# Fitting an antibody to an acidic face of a putative helicase

A surface crowded with aspartates and glutamates is costly to cover: each buried carboxylate gives up water and needs a partner in return. This site on a putative helicase from Micrococcaceae poses that problem, with arginines and nonpolar side chains set among the acids.

Target sequence: MMVRNALFRRVELFADERDRILGELDEVSGWDADAWADAMDDYFDAYDDIYTDAEARSPKLVQIDDNVREHPGIWKVQQTFADPEDNFDWGIRAEVDLAASDDAGYPVLKILSVGEF

Starting antibody Fv: VH: DVQLQESGPSLVKPSQTLSLTCSVTGDSITKRRLSWIRKFPGNRLEYMGFVTKVDDTNYNPSLKSRISITRDTSKNQYYLDLNSVTTEDTATYYCANRSYKYWGQGTLVTVSA VL: DIVLTQSPATLSVTPGNSVSLSCRASQSVNNRLHWYQQKSHESPRLLIKYASELLSGIPSRFSGSGSGTDFTLSINSVETEDFGMYFCQQRTGYPYTFGGGTKLEIK

Backbone model:
């Protein structure tokens, strides 16, 4: 699924502390390199690691709300981080702009927050 | 808890390379970004650069081609090399973690003929 | 480079009184302004992140305010262990920069 891949790519970049690359992806939604670095500072102060293995990629850690009647043209999506303590209390909340995604040929995400739920 | 400790020579001659080590204990921060900062006489602090767990680097443009920051994960160590030093590079050198919450104690390096 | 200007350069205060330290940025840094204390022969100690968020373990007499270009660190009822240097730092863009510092000393 293209949306799940787009979300998990951001988890992989987060794990590698690639805040500059993340900023290039998300600065148009206000999530520039500094915003991503801020989230990394807080997350890595709380946890020593963020997992990117098959279990971290599990569909159960992704929520997609596709109710376009309540939010026309928008999917609301969430990717939960797999942390070493199994708290599952951090993640990415975003919206997928369906029209922009159709035009682009890939998911166009607007990052709403990266942090503790 | 994280502990950082800088080490290296306290005296370097002009035109030589200043080489410092930051040793890390108390946590596995070899998987994390580590920054170098220096403090000049007169209390001016300068961000020098960082290296990440995937060897991405960012360097202050003022240091450009003179600076190299590297790491050795097997030793939990990070390294600063500053080439072609002058007396204006005399400073106390610090390493710090990504959030600047943990700093080493600092090491004074004097550049003098 | 974003220039941070701290004032005053030196501030003399009698313990028990309150003080405010200023940090002004040459362009907006939003809320990405951080405050450090550095005592003689010690490393910098992060006090406040994001202009106003007090780090755990820092006494509540410290507070921060401001956004954009004008920032203030306030210390209510200064104690003897508070004397030393105070630096602001911006993390809006590279290179990160620090202010020139304010020396807080006993009057």
């Amino acid at each position: 699924m293209m949306v799940r891949n787009a979300l998990f790519r951001r988890v992989e970049l987060f794990a590698d502390e690639r805040d500059r690359i993340l900023g290039e992806l998300d600065e148009v939604s206000g999530w520039d390199a500094d915003a991503w670095a801020d989230a990394m500072d807080d997350y890595f102060d709380a946890y020593d690691d963020i997992y990117t293995d098959a279990e971290a990629r599990s569909p159960k850690l992704v929520q997609i709300d596709d109710n376009v009647r309540e939010h026309p043209g928008i999917w609301k999506v969430q990717q939960t981080f797999a942390d070493p303590e199994d708290n599952f209390d951090w993640g990415i909340r975003a919206e997928v702009d369906l029209a922009a995604s159709d035009d682009a040929g890939y998911p166009v995400l607007k990052i709403l927050s990266v942090g503790e739920f | 808890d994280v502990q950082l400790q800088e080490s290296g020579p306290s005296l370097v001659k002009p035109s030589q390379t200043l080489s410092l080590t930051c040793s890390v204990t108390g946590d596995s921060i070899t998987k994390r970004r580590l920054s170098w900062i220096r403090k000049f006489p007169g209390n001016r602090l300068e961000y020098m650069g960082f290296v990440t767990k995937v060897d991405d680097t960012n360097y202050n443009p003022s240091l450009k081609s003179r600076i190299s920051i590297t790491r050795d994960t097997s030793k939990n160590q990070y390294y600063l090399d500053l080439n072609s030093v002058t007396t204006e590079d005399t400073a106390t050198y610090y390493c710090a973690n990504r959030s600047y919450k943990y700093w080493g104690q600092g090491t004074l390096v004097t550049v003098s003929a | 480079d974003i220039v941070l200007t701290q004032s005053p350069a030196t501030l003399s205060v009698t313990p028990g009184n309150s003080v405010s330290l200023s940090c002004r940025a040459s362009q907006s840094v939003n809320n990405r302004l951080h405050w450090y204390q550095q005592k003689s022969h010690e490393s910098p100690r992060l006090l406040i992140k994001y202009a106003s968020e007090l780090l755990s373990g820092i006494p509540s007499r410290f507070s921060g305010s401001g956004s954009g270009t004008d920032f203030t660190l306030s210390i209510n009822s200064v104690e003897t262990e508070d004397f030393g240097m105070y630096f602001c730092q911006q993390r809006t863009g590279y290179p990160y920069t620090f202010g020139g510092g304010t020396k807080l000393e006993i009057k």

All structures and binding effects here are predicted by a model, not measured in a laboratory. H: and L: mark the antibody's heavy and light chains, each numbered sequentially, and target residues have no prefix. Each mutant is built on and compared with the template, the best design so far.

## H:D56E

H:D56, in CDR-H2, rests against R18 and forms a salt bridge with it. With glutamate here, computed binding goes up, and the mutant becomes the template. The same contacts persist, so the longer side chain may simply reach R18 more comfortably.

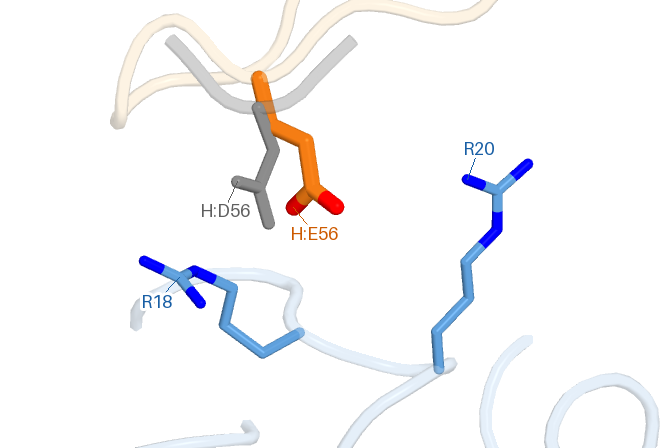
H:D56E near R18 and R20, with the old side chain gray, the new one orange and target residues blue. Only one of the repeated predictions is pictured each time, with dashes for its possible hydrogen bonds; the text counts only contacts that most of the models share.

## H:I29K

H:I29, in CDR-H1, has no stable contact with the target. The predicted effect of lysine is positive, and the substitution is kept. H:K29 only grazes F44, D45, Y47 and D48, so general attraction to this acidic stretch is a plausible reason.

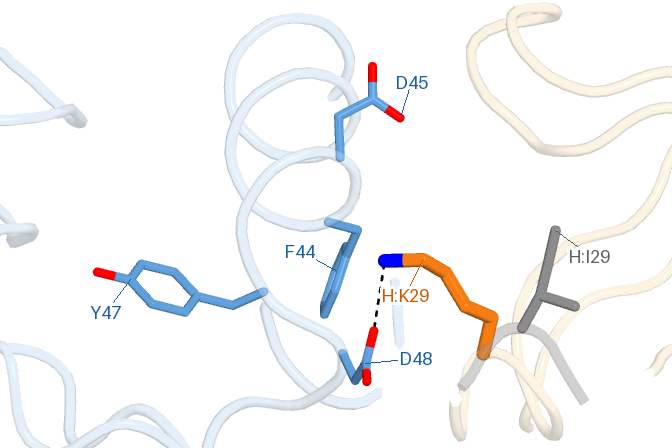
H:I29K beside F44, D45, Y47 and D48.

## L:K49R

The framework residue L:K49 forms a salt bridge with D42. Computed binding drops sharply with arginine, and the template keeps lysine. L:R49 also pairs with D42, so the contacts do not explain the loss.

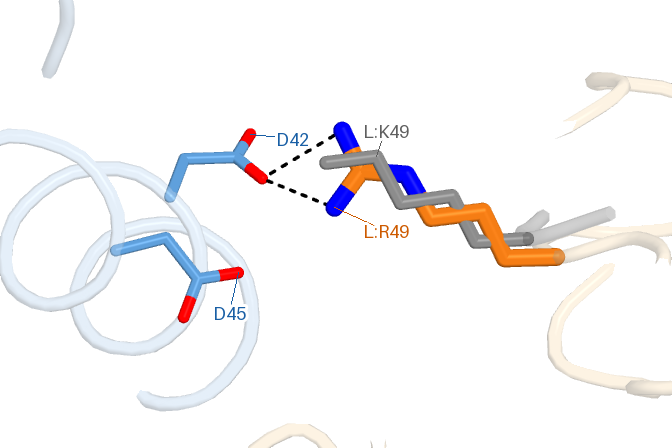
L:K49R with D42 and D45.

## H:S28V, H:R33I, H:V54I and H:N58K

In CDR-H1, H:S28 brushes D48 and the backbone of H:R33 hydrogen-bonds to E17. In CDR-H2, H:V54 lies against D16, while H:N58 has no regular partner.

The predicted effect is strongly negative, and the template stands. The mutant cannot be placed reliably on the target. Removing a positive charge near E17 may contribute, but no substitution is tested alone.

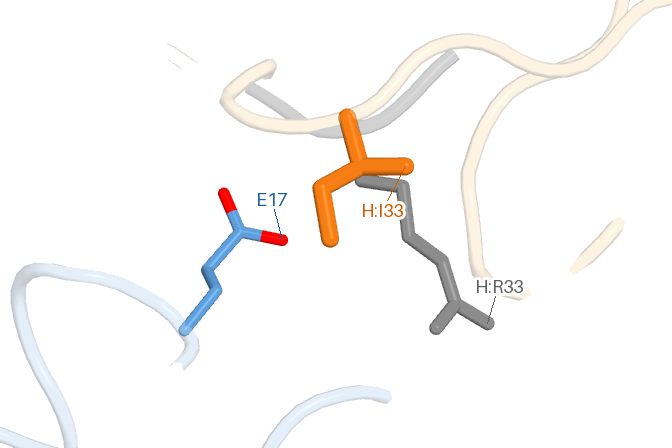
H:R33I near E17, overlaid on the template's pose.

## H:D27Y, H:R32S, H:E56R and H:S99D

H:D27 sits near the similarly charged D48, and H:R32 touches F44 and hydrogen-bonds to the D48 backbone. H:E56 pairs with R18, while H:S99, in CDR-H3, meets D41 and hydrogen-bonds to D45.

Computed binding falls steeply, so all are discarded. No dependable pose emerges. Repulsion is a reasonable suspect, since the old pose would put arginine beside R18 and aspartate beside D41 and D45.

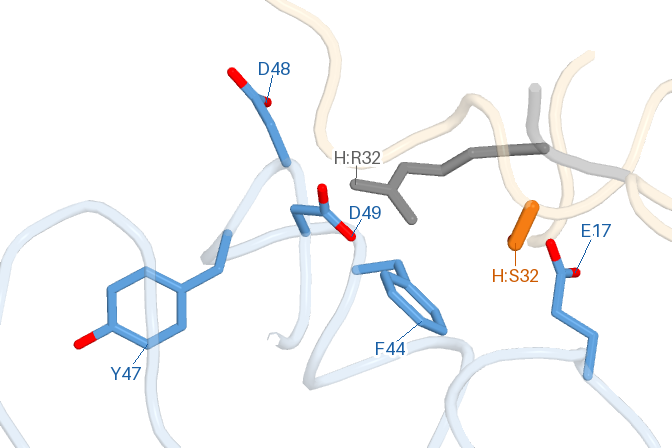
H:R32S overlaid on the template's pose, near E17, F44 and D48.

## H:N58E, L:K49R and L:P95Q

Neither H:N58 nor L:P95, in CDR-L3, consistently touches the target, while L:K49 pairs with D42. Together the substitutions have a large positive predicted effect, and all enter the template.

H:E58 forms a salt bridge with R20, L:R49 retains D42, and L:Q95 remains unengaged. Elsewhere, H:R33 gains a salt bridge with D19, while H:S99 releases D41 and D45. Pairing with R20 is an appealing explanation, though not isolated. L:K49R, unfavorable alone, can evidently belong to a favorable combination.

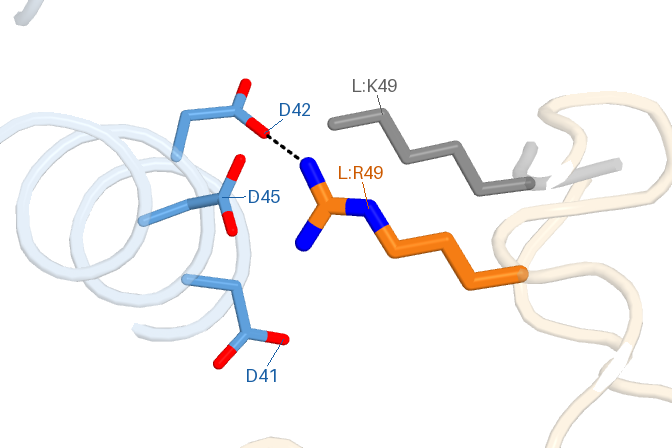
L:K49R with D41, D42 and D45.

## L:R32N, L:R49K, L:G93Y and L:Y94F

L:R32, in CDR-L1, forms salt bridges with D34 and D38, and L:R49 with D42. In CDR-L3, the L:G93 backbone hydrogen-bonds to D34, and L:Y94 to D19 and the R20 backbone.

Computed binding goes far down, leaving the template unchanged. L:N32 hydrogen-bonds to D34 and L:K49 pairs with D38 and D42, but L:Y93 and L:F94 merely skim R20. Losing the arginine's charge and the CDR-L3 hydrogen bonds probably outweighs the gains.

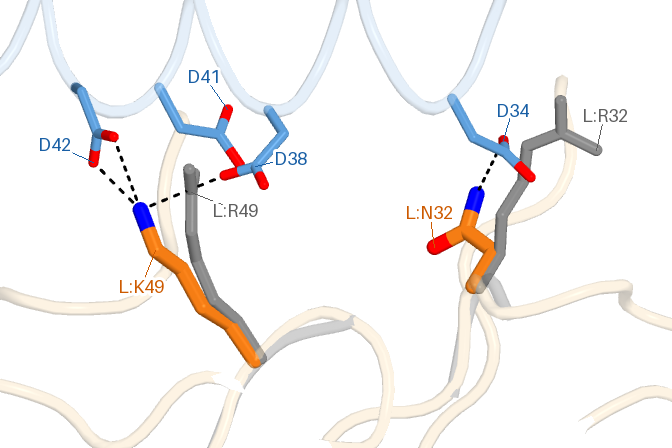
L:R32N and L:R49K near D34, D38 and D42, with the template overlaid on the new pose.

## L:R32L, L:Y50R and L:Y94K

L:R32 pairs with D34 and D38, L:Y50 in CDR-L2 hydrogen-bonds to D38 and D41, and L:Y94 engages D19 and R20. The predicted effect is markedly negative, and nothing is kept.

L:L32 touches the same acids without balancing their charge, L:R50 pairs with D38 and D42, and L:K94 lies against R20 but loses D19. Extra positive charge seems a poor replacement for well-placed polar contacts.

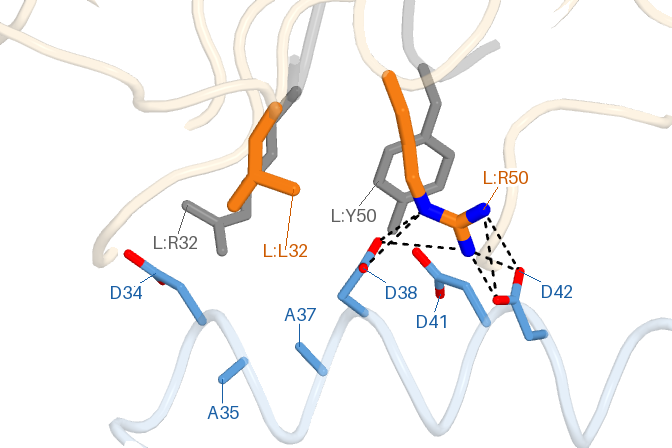
L:Y50R and L:R32L among D34, D38, D41 and D42.

## H:R33A, H:V54K, H:R98M and L:R32H

H:R33 engages E17 and D19, and H:V54 touches D16. H:R98, in CDR-H3, pairs with E17 and D41 and contacts A37 and M40, while L:R32 pairs with D34 and D38.

Computed binding plunges, and the template stays. The mutant has no trustworthy pose, plausibly because removing these arginines leaves acids unpartnered across the site.

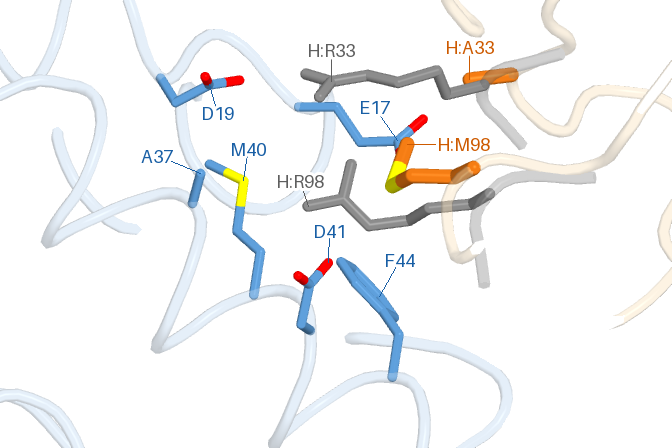
H:R98M and H:R33A overlaid on the template's pose, near E17, D19, M40 and D41.

## H:T30K, H:K31I, H:E56D and L:N30G

Of these residues, only H:E56 has a steady partner, R18. Computed binding rises, and this mutant becomes the template.

H:K30 forms a salt bridge with D48, the restored H:D56 still pairs with R18, and H:I31 and L:G30 make no lasting contact. H:R33 gains a salt bridge with E17, while L:R32 loses its bridge to D34. The D48 pairing may drive the gain, but its share is unknown.

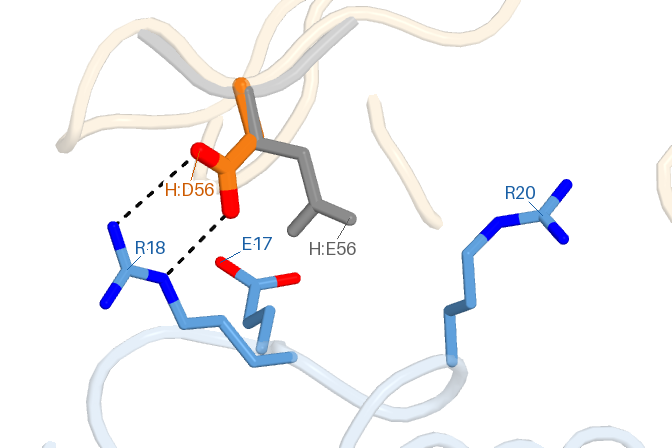
H:E56D with E17, R18 and R20.

## L:R32Y

L:R32 now lies against D34 and D38, forming a salt bridge with the latter. Tyrosine has a strongly negative predicted effect and is not adopted. It touches both acids and hydrogen-bonds to the A35 backbone, which suggests that the missing ingredient is charge.

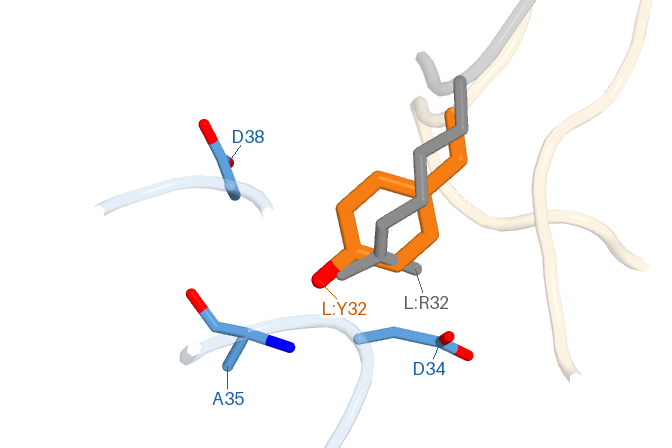
L:R32Y with D34, A35 and D38.

## L:R32Q

Glutamine replaces the same arginine over D34 and D38. Computed binding goes down sharply, so arginine stays. L:Q32 hydrogen-bonds to the target's D32, the antibody shifts, and H:K30 loses its salt bridge with D48. The arginine may therefore help set the whole pose.

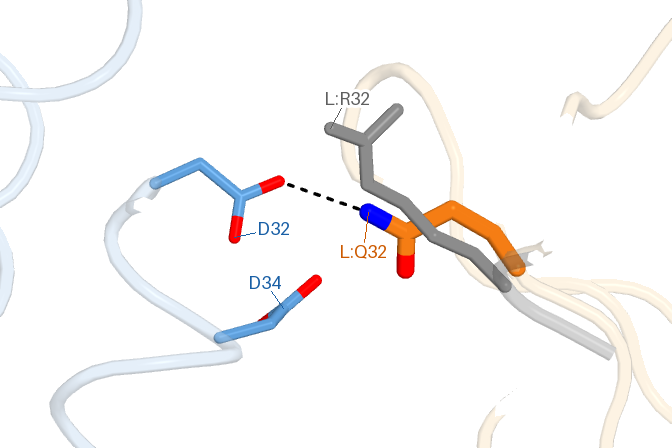
L:R32Q near D32 and D34, with the template overlaid on the new pose.

## H:T52H

H:T52, in CDR-H2, makes only glancing contact with D16 and E17. The predicted effect of histidine is negative, and threonine is retained. H:H52 presses against D16 and R18 and hydrogen-bonds to the D16 backbone, but H:R33 loses its bonds to E17. The larger ring may disturb a more valuable interaction.

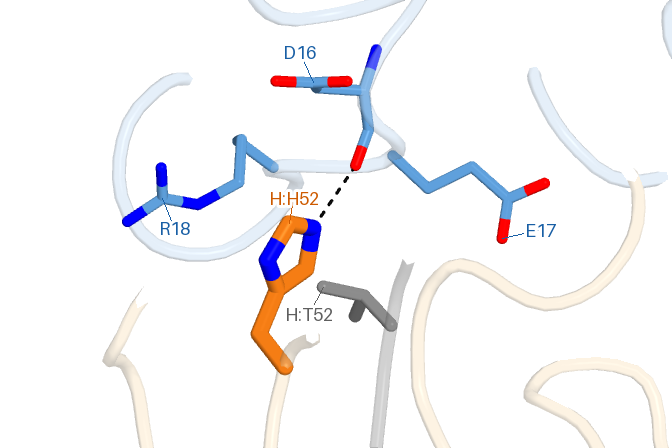
H:T52H with D16, E17 and R18.

## H:K29I, H:E58D, L:R49K and L:Q95P

H:K29 rests on D48, H:E58 pairs with R20, L:R49 pairs with D42, and L:Q95 has no steady partner. Computed binding falls a long way, and the template holds.

H:I29 still touches D48, H:D58 still pairs with R20, L:K49 bridges to D42 and D45, and L:P95 stays unengaged. These contacts hardly explain the drop. Indirect losses may matter, including the salt bridge from H:R33 to E17.

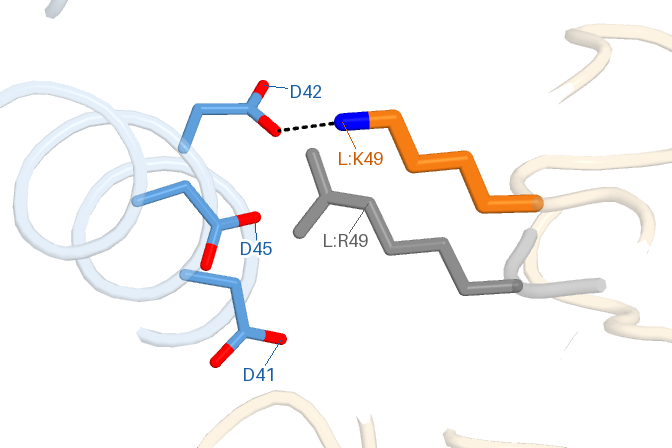
L:R49K with D41, D42 and D45.

## H:R32G

H:R32 pairs with E17, lies against F44 and hydrogen-bonds to the A15 backbone. With glycine, computed binding is essentially unchanged, and the template keeps arginine. H:G32 scarcely reaches E17, but H:K53 takes over the A15 hydrogen bond and touches D16, which may compensate.

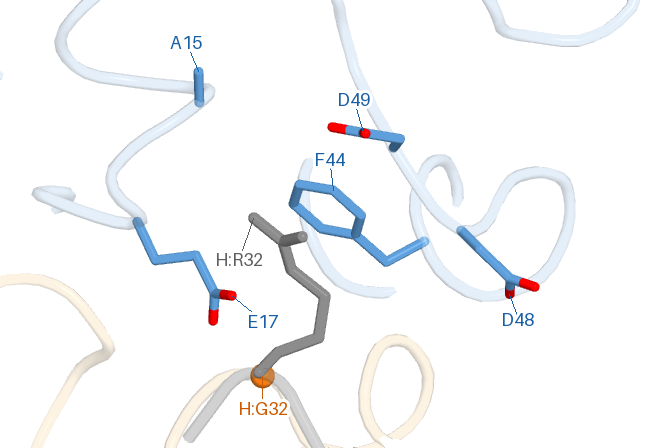
H:R32G near A15, E17 and F44.

## The final design

The best design carries H:I29K, H:T30K, H:K31I, H:N58E, L:N30G, L:K49R and L:P95Q. Its computed binding is far above that of the start, and its interface is modelled with confidence.

Final sequence: VH: DVQLQESGPSLVKPSQTLSLTCSVTGDSKKIRRLSWIRKFPGNRLEYMGFVTKVDDTEYNPSLKSRISITRDTSKNQYYLDLNSVTTEDTATYYCANRSYKYWGQGTLVTVSA VL: DIVLTQSPATLSVTPGNSVSLSCRASQSVGNRLHWYQQKSHESPRLLIRYASELLSGIPSRFSGSGSGTDFTLSINSVETEDFGMYFCQQRTGYQYTFGGGTKLEIK

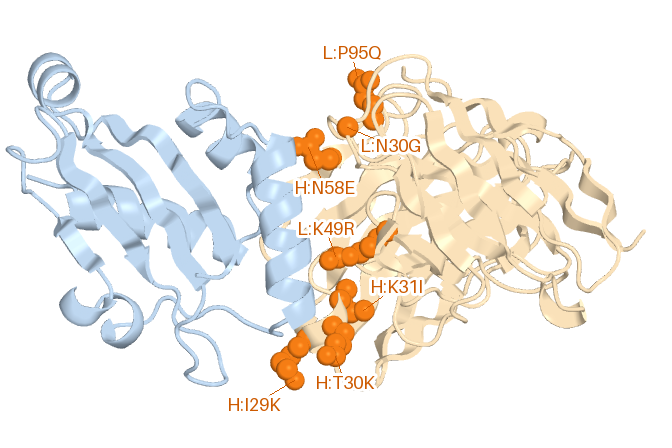
The final complex, with the target pale blue, the antibody pale orange and side chains that differ from the start as orange spheres.

## What this target wants

The predictions favor positive side chains placed against particular acids. The clearest case is L:R32 at D38, where neither tyrosine nor glutamine serves. The modelled interface also rests on H:R33 at E17 and D19, H:R98 at E17 and D41, H:K30 at D48, H:K101 at D45 and L:R49 at D42, though their individual worth is less certain. The target's R18 and R20 are met by acids, H:D56 and H:E58, while the tyrosines L:Y50 and L:Y94 combine packing with hydrogen bonds.

The predictions disfavor neutralizing L:R32, removing several interface arginines together, and replacing H:T52 with the bulkier histidine. Contacts alone are an imperfect guide: the well-connected H:R32 appears dispensable, while a charge-preserving swap at L:49 can be costly.